# A minibinder for a Clostridium MazG-like protein

A tyrosine, flanked by leucines and a glutamate, marked the binding site on this MazG-like family protein from Clostridium. The site was mostly helical, and the starting design was a 71-residue minibinder with four helices. All structures and effects on binding were computed, and none was tested experimentally.

Target sequence: MENNQDLKIMVDDIEMLLDGILLSGVSVTLGGTLREVNRLAVSCDKFGLKEGASMLFKLEEALKMKRHSLNFDLDEVVKILAVLGSYVSLIKDKMKKL

Starting binder: MKTLIELVAELAETEEGRQAIHLVLRDLPIDDEEEEQRVRAILEAAPIDPERQPEVIRRYGEALLNGRAAQ

Computed backbone of the complex, before any changes:
């Protein structure tokens, strides 16, 4: 697979994004974080990872609502992060077997 | 270091992990039919524990607890 280095970089970037959100807490989401989520969602879609891109777009939307709504349910964001984190773990493991 | 089958078995114990497995299979189908069948067999057999957290969330449990400032 000749393009796996670019894919590995993107997946590592997604993992770093998720780690940063979790470590800083979902309540401290900066505008730069939202732009990075969107960038990685678009990149994921370009690599043909449609389900991964869809989850990243859902994360972007949930974080936007958090910044604009005091009634935002934190549980939804945590569940999205859990799914994305598990997805990334599986993709990274699959890529090691090349 | 965990094998793919071991990782799948661990993730299949949670709803979020099972969802992630399905998403990965749609995005990156497993070329090896025997391996794919083993993964699907684990999904069918694994007990779901609603209180068990995926490994990624367990790794970041401290951040999740600290994130409660949003509540």
């Amino acid at each position: 697979m000749e393009n796996n280095q670019d894919l590995k970089i993107m997946v590592d970037d997604i993992e770093m994004l998720l780690d940063g959100i979790l470590l800083s807490g979902v309540s401290v989401t900066l505008g730069g974080t939202l732009r990075e989520v969107n960038r990685l969602a678009v990149s994921c879609d370009k690599f043909g990872l449609k389900e991964g891109a869809s989850m990243l777009f859902k994360l972007e939307e949930a974080l936007k609502m958090k910044r604009h709504s005091l009634n935002f349910d934190l549980d939804e964001v945590v569940k999205i992060l859990a799914v994305l984190g598990s997805y990334v773990s599986l993709i990274k493991d699959k890529m090691k077997k090349l | 270091m965990k094998t793919l089958i071991e990782l799948v078995a661990e993730l299949a114990e949670t709803e979020e992990g099972r969802q992630a497995i399905h998403l990965v299979l749609r995005d990156l189908p497993i070329d090896d039919e025997e391996e794919e069948q083993r993964v699907r067999a684990i999904l069918e057999a694994a007990p779901i524990d609603p209180e068990r957290q995926p490994e990624v969330i367990r790794r970041y449990g401290e951040a999740l607890l600290n994130g409660r400032a949003a509540q």

Binder helix 1 lay against target S86, S89, L90 and D93. Helix 2 crossed the tyrosine, target Y87, and reached target E51, while helix 4 met target D19, L22, V78 and A82. Each candidate was made from the baseline, the best design at that point, and its mutations were carried forward only if it became the new baseline.

## V24L+V56Y

In the V24L+V56Y candidate, the predicted interaction with the target was preserved. In binder helix 2, L24 kept target L90 and I91 but lost Y87. In helix 4, Y56 reached target L22 and hydrogen-bonded to target D19, while binder Y60 lost its own bond to that aspartate, possibly an even trade.

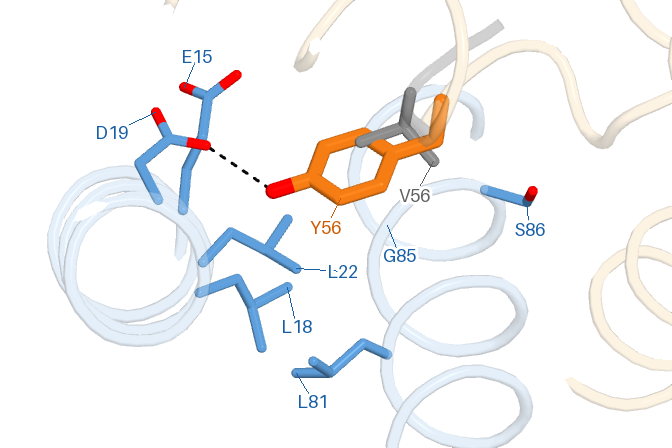
V56Y near target D19, L22 and G85, with the old side chain in gray, the new one in orange and target residues in blue. Dashes in these pictures mark polar contacts in a single prediction; the text goes by what most predictions agree on, which may be fewer bonds.

## R26H+A63W

Modeling of R26H+A63W gave essentially unaltered binding. Binder H26 still touched target E51, but without arginine's salt bridge. In helix 4, W63 reached target G25 and binder V56 gained nonpolar contacts, perhaps offsetting the separation of binder Y60 and L64 from target D19 and L22.

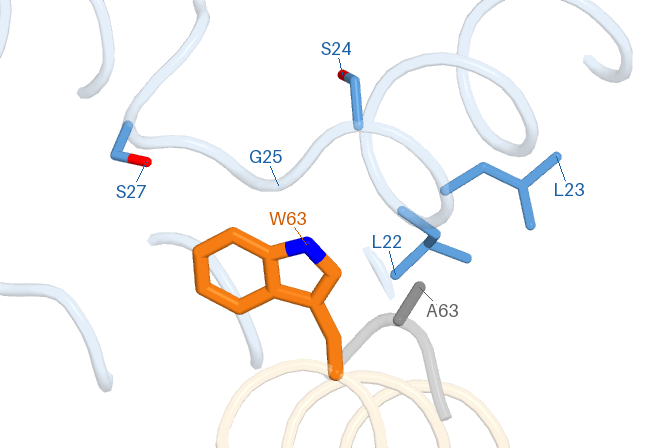
A63W beside target L22, L23, S24 and G25.

## L7H+L23E+R26H

For L7H+L23E+R26H, predicted binding worsened sharply. The binder could not be placed reliably, so its new contacts were unknown. Binder L7 had covered target L90, and L23 had rested against target E51, M55 and Y87. Making both polar, with a carboxylate next to target E51, plausibly undermined the interface.

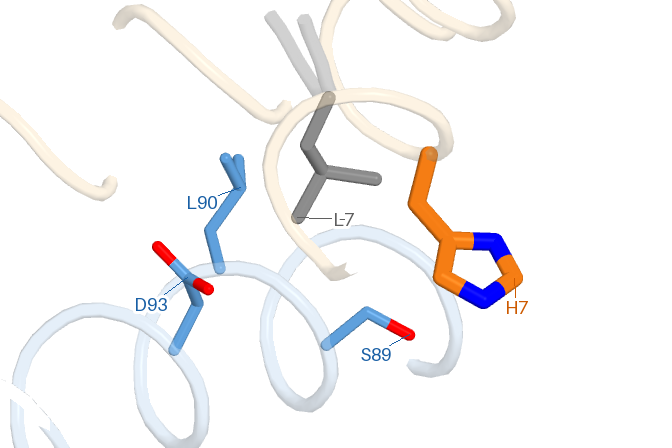
L7H overlaid on the baseline pose, with target S89, L90 and D93.

## L7K+L11F+E16K

Set against the baseline, L7K+L11F+E16K was inferior in modeled binding. Binder K7 traded contact with target L90 for a hydrogen bond to S89 and a salt bridge to D93, and binder F11 added target S89. Binder K16 left target A82 for K79, where like charges may have repelled. Binder A20 and L64 also lost target V83 and L22, respectively.

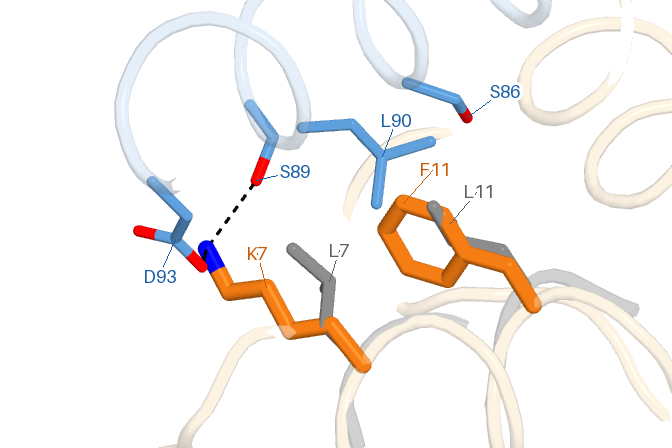
L7K+L11F facing target S86, S89, L90 and D93.

## E16W+D27W+A70Y

Carrying E16W+D27W+A70Y, the binder was predicted to be far weaker than the baseline. No dependable complex emerged. Binder D27 had hydrogen-bonded to target Y87 and the backbone of target K50, E51 and G52, an arrangement that a bulky indole was unlikely to reproduce. Binder E16 had touched target A82 and V83, so its replacement may also have mattered, whereas A70 had no steady contact.

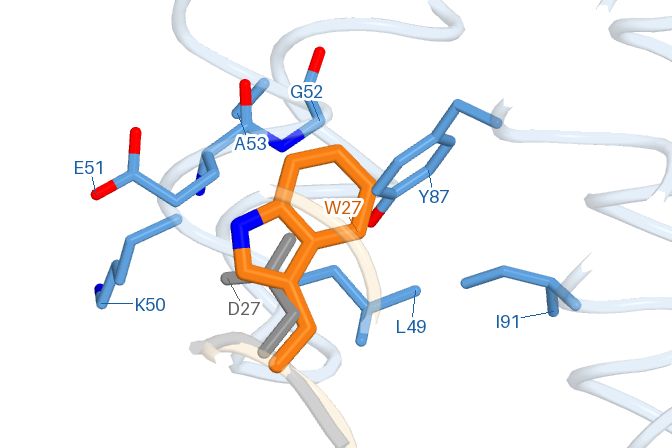
D27W superimposed on the baseline pose, among target K50, E51, G52 and Y87.

## L7M+Q19D+A63L

With L7M+Q19D+A63L, the computed interaction was maintained. Binder M7, nonpolar like leucine, kept target S89, L90 and D93, and the shorter side chain at binder position 19 still met target V83. Binder L63 reached target D19 and L23, and binder R59 formed a salt bridge with that aspartate, but binder Y60 and L64 lost contacts.

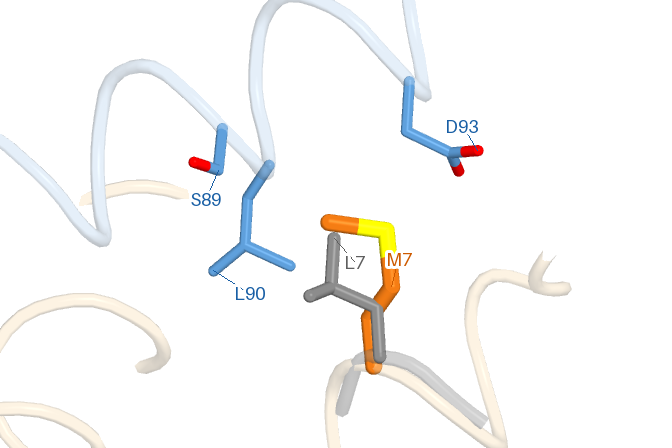
L7M against target S89, L90 and D93.

## L7K+I30S+P54R

The model indicated greatly improved binding for L7K+I30S+P54R, which became the baseline. Binder K7 hydrogen-bonded to target S89 and paired with target D93 while still touching L90, as suits a long aliphatic chain with a charged tip. Binder loop residue S30, like isoleucine, only grazed target K94.

Binder R54 gave up proline's contact with target A82. Further along helix 4, I57 moved from target A82 to V78, and Y60 gained target L81 while losing its bond to target D19. Either the lysine or this repacking could have contributed to the gain.

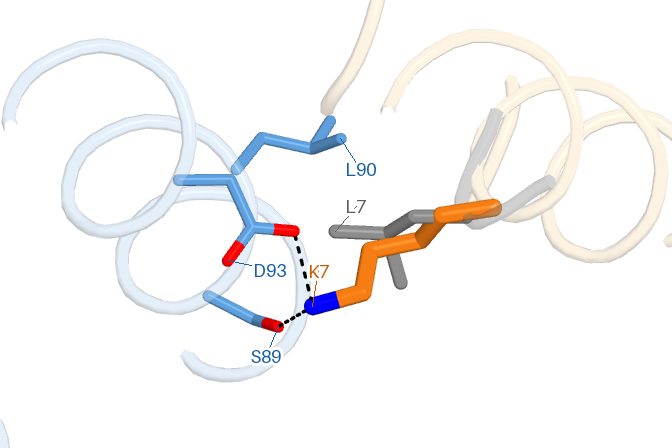
L7K beside target S89, L90 and D93.

## L4F+E16F+A69S

Predicted binding held under L4F+E16F+A69S. Binder F4 kept target K94 and added L90, F16 met target K79, A82 and V83 just as glutamate had, and S69 stayed off the interface. Binder position 16 apparently did not require a negative charge.

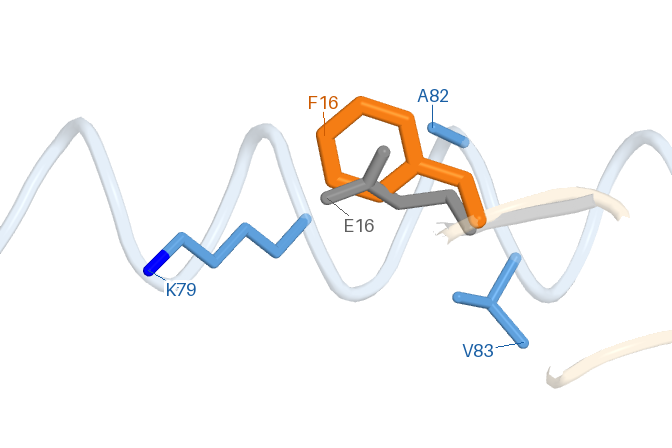
E16F near target K79, A82 and V83.

## L4R+A20P+Y60L

Compared with the baseline, L4R+A20P+Y60L was far inferior in computed binding. Binder R4 brought a positive charge close to target K94. Binder P20 retained alanine's contacts, but proline may have strained helix 2, where E16 lost target A82 and V83. Binder L60 touched target V78 and A82 but lacked the tyrosine's reach to L22 and L81. Any of these could have hurt.

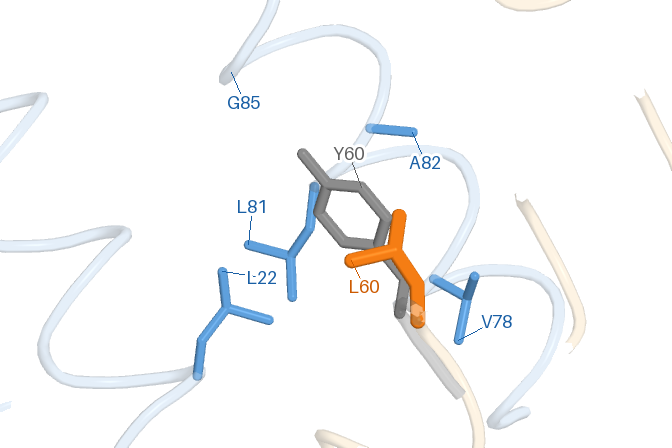
Y60L among target L22, V78, L81 and A82.

## K7L+D49G

With K7L+D49G, the design was expected to bind more weakly than the baseline. Binder L7 kept only target L90, giving up the polar bonds to S89 and D93. Binder position 49 had no steady contact before or after, although glycine may have loosened its loop.

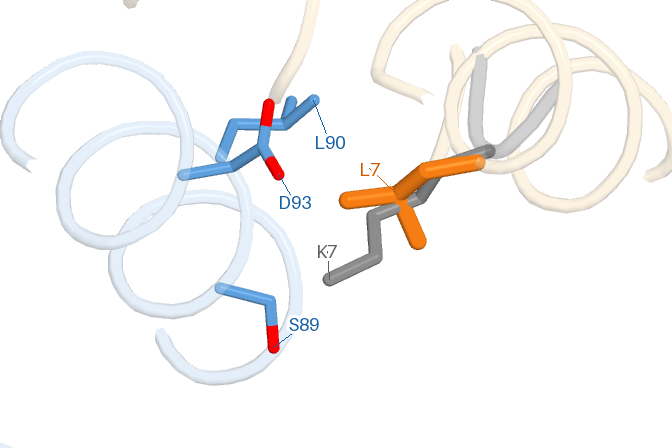
K7L next to target S89, L90 and D93.

## Y60R+L65G

In the Y60R+L65G candidate, the modeled interaction was weakened. Binder R60 kept target A82 but lost L22 and L81, and G65 had no side chain to reach target L74. Binder R68 also lost its backbone hydrogen bonds to target L22 and L23. Both mutations withdrew nonpolar surface from a hydrophobic patch, a likely cause.

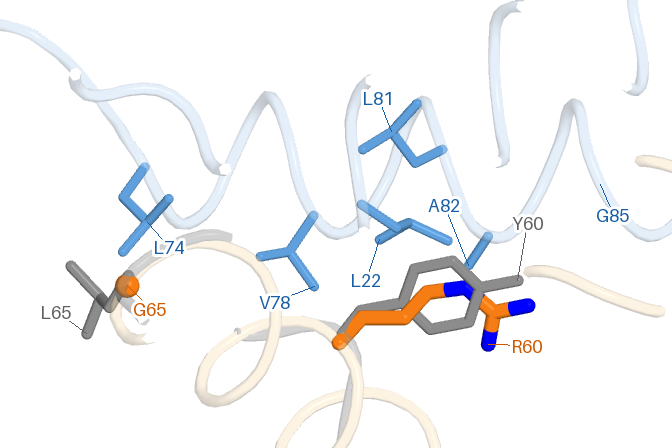
Y60R+L65G with target L22, L74, L81 and A82.

## K7L+Q19E+I57L

Modeling of K7L+Q19E+I57L showed little change in binding. Binder L7 touched target S89 and L90 without lysine's polar bonds, while E19 and L57 kept their contacts with target V83 and V78, respectively. The contacts did not explain why losing K7 was tolerated here, which cautioned against crediting the lysine alone for the earlier gain.

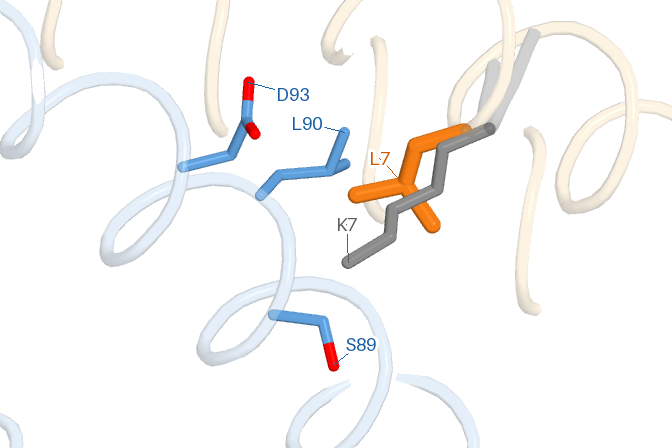
K7L alongside target S89, L90 and D93.

## L11F+Q53E

For L11F+Q53E, predicted binding improved, and this candidate became the baseline. In binder helix 1, F11 kept target S86 and L90 and extended to S89, while position 53 remained off the interface. Broader coverage by the ring was a plausible reason, though L11F was never tried alone and had also appeared in the poorer L7K+L11F+E16K candidate.

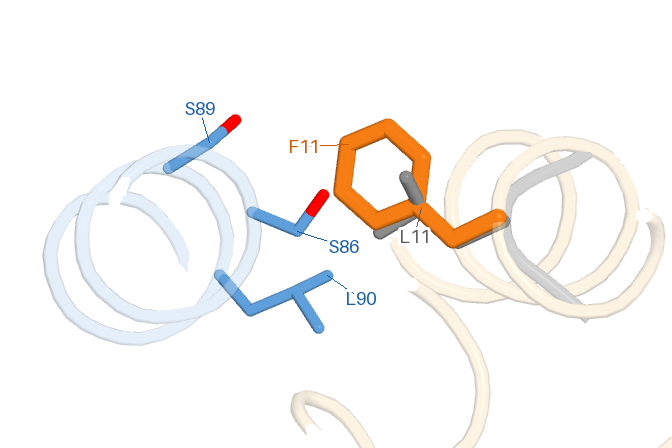
L11F over target S86, S89 and L90.

## V24Y+Y60F+G67Q

Against the new baseline, V24Y+Y60F+G67Q was markedly inferior in predicted binding. Its placement on the target was uncertain. Binder V24 had nestled among target Y87, L90, I91 and K94, where tyrosine may have been too large. Removing the hydroxyl of binder Y60, or replacing the flexible G67 near target L22 to G25, could also have contributed.

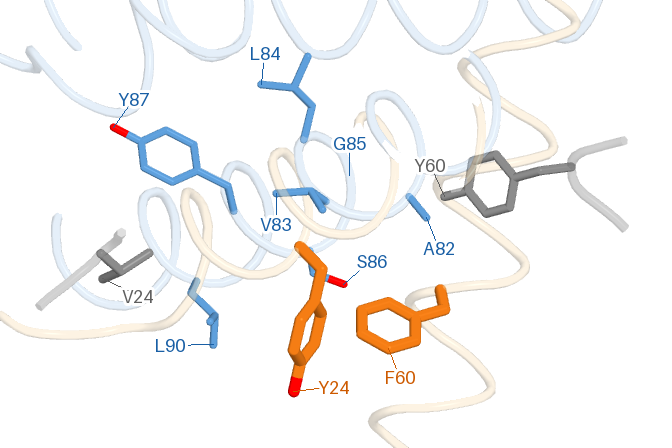
V24Y+Y60F overlaid on the baseline pose, with target A82, Y87 and L90.

## S30K+E35Q

Carrying S30K+E35Q, the binder was computed to be much weaker. The model settled on no reliable arrangement. Binder S30 and helix 3 residue E35 had only brushed target K94, so direct contacts explained little. Adding a positive charge and removing a negative one near target K94 and K97 may have been electrostatically unfavorable.

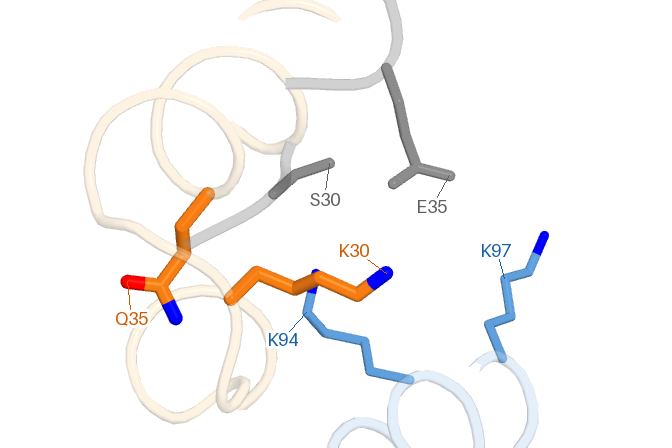
S30K+E35Q mapped onto the baseline pose, near target K94 and K97.

## V8A+F11M+V24S

In V8A+F11M+V24S, the predicted interaction was weakened. Binder A8 lost a marginal contact with target L90, M11 lost target S89, and S24 lost target I91 and K94. The less bulky side chains probably left this target helix less well covered.

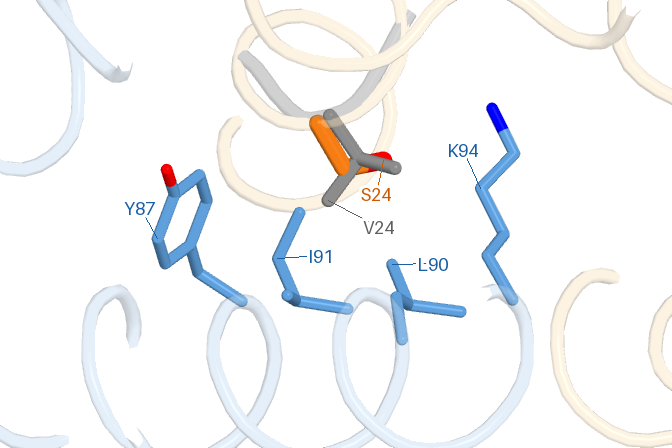
V24S among target Y87, L90, I91 and K94.

## F11Y+L23I

The model returned roughly unchanged binding for F11Y+L23I. Binder Y11 retained the ring's contacts and added a hydrogen bond to target S89, while I23 kept target E51 and Y87 but lost M55. The effects may have canceled, or both may have been small.

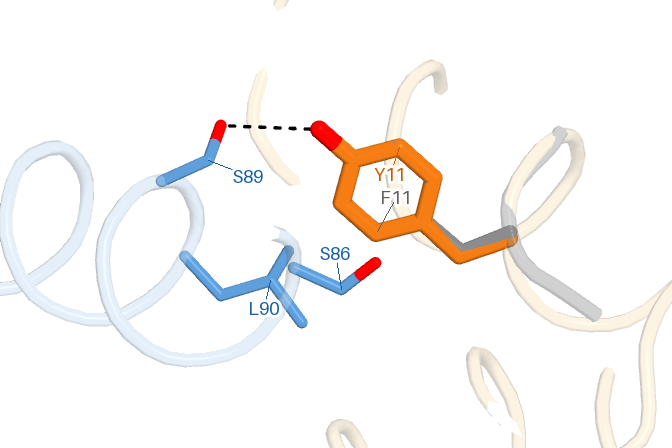
F11Y beside target S86, S89 and L90.

## R26E+D27R+A63V

Under R26E+D27R+A63V, expected binding worsened severely. No trustworthy pose was obtained. R26E put a like charge in place of the salt-bridge partner of target E51, and D27R removed a carboxylate suited to the target's backbone amides. These reversals seemed likelier causes than A63V, next to target L22, but none was isolated.

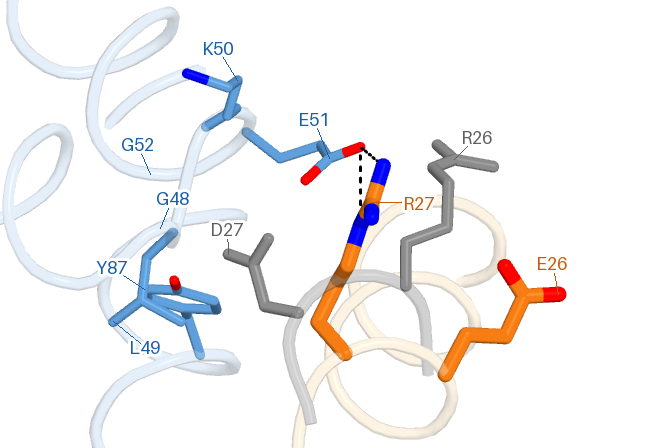
R26E+D27R superimposed on the baseline pose, with target K50, E51, G52 and Y87.

## L7K+L11F+I30S+Q53E+P54R

The best design overall carried L7K+L11F+I30S+Q53E+P54R. It was predicted to bind far better than the starting design, with a confidently modeled interface.

Final binder: MKTLIEKVAEFAETEEGRQAIHLVLRDLPSDDEEEEQRVRAILEAAPIDPEREREVIRRYGEALLNGRAAQ

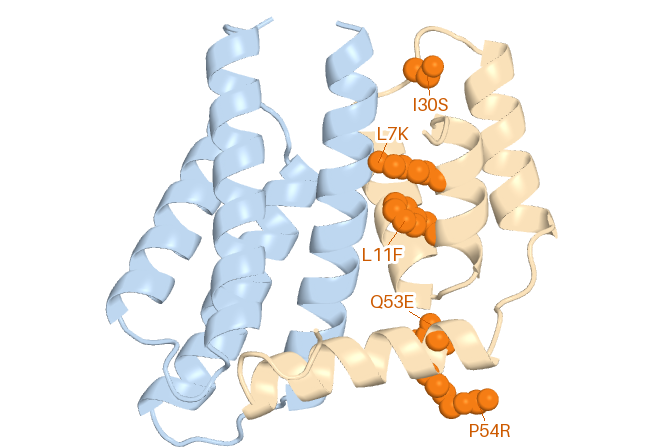
The final complex, with the target in pale blue, the binder in pale orange and the side chains changed from the start as orange spheres.

## What the target wanted from a binder

Along binder helix 2, the predictions favored compact nonpolar side chains, A20, L23 and V24, around target Y87. Beside them, binder D27 bonded to that tyrosine and the target K50 to G52 backbone, and R26 paired with target E51, although histidine was tolerated there. On helix 1, they favored an aromatic ring at position 11 over target S86, S89 and L90. Lysine at binder position 7 suited target S89 and D93 but was not indispensable.

On helix 4, they favored large hydrophobic groups, with binder Y60, L64 and L65 covering the patch formed by target L22, L74, V78 and L81. In the final model, binder L64 also made a backbone hydrogen bond with target V26.

Because mutations always came in groups, the features to avoid remained inferences. Poorer predictions accompanied replacement of binder D27, proline at position 20, an acid at 23 or 26, tyrosine or serine at 24, loss of nonpolar bulk at 60 and 65, and added positive charge near target K79 or K94.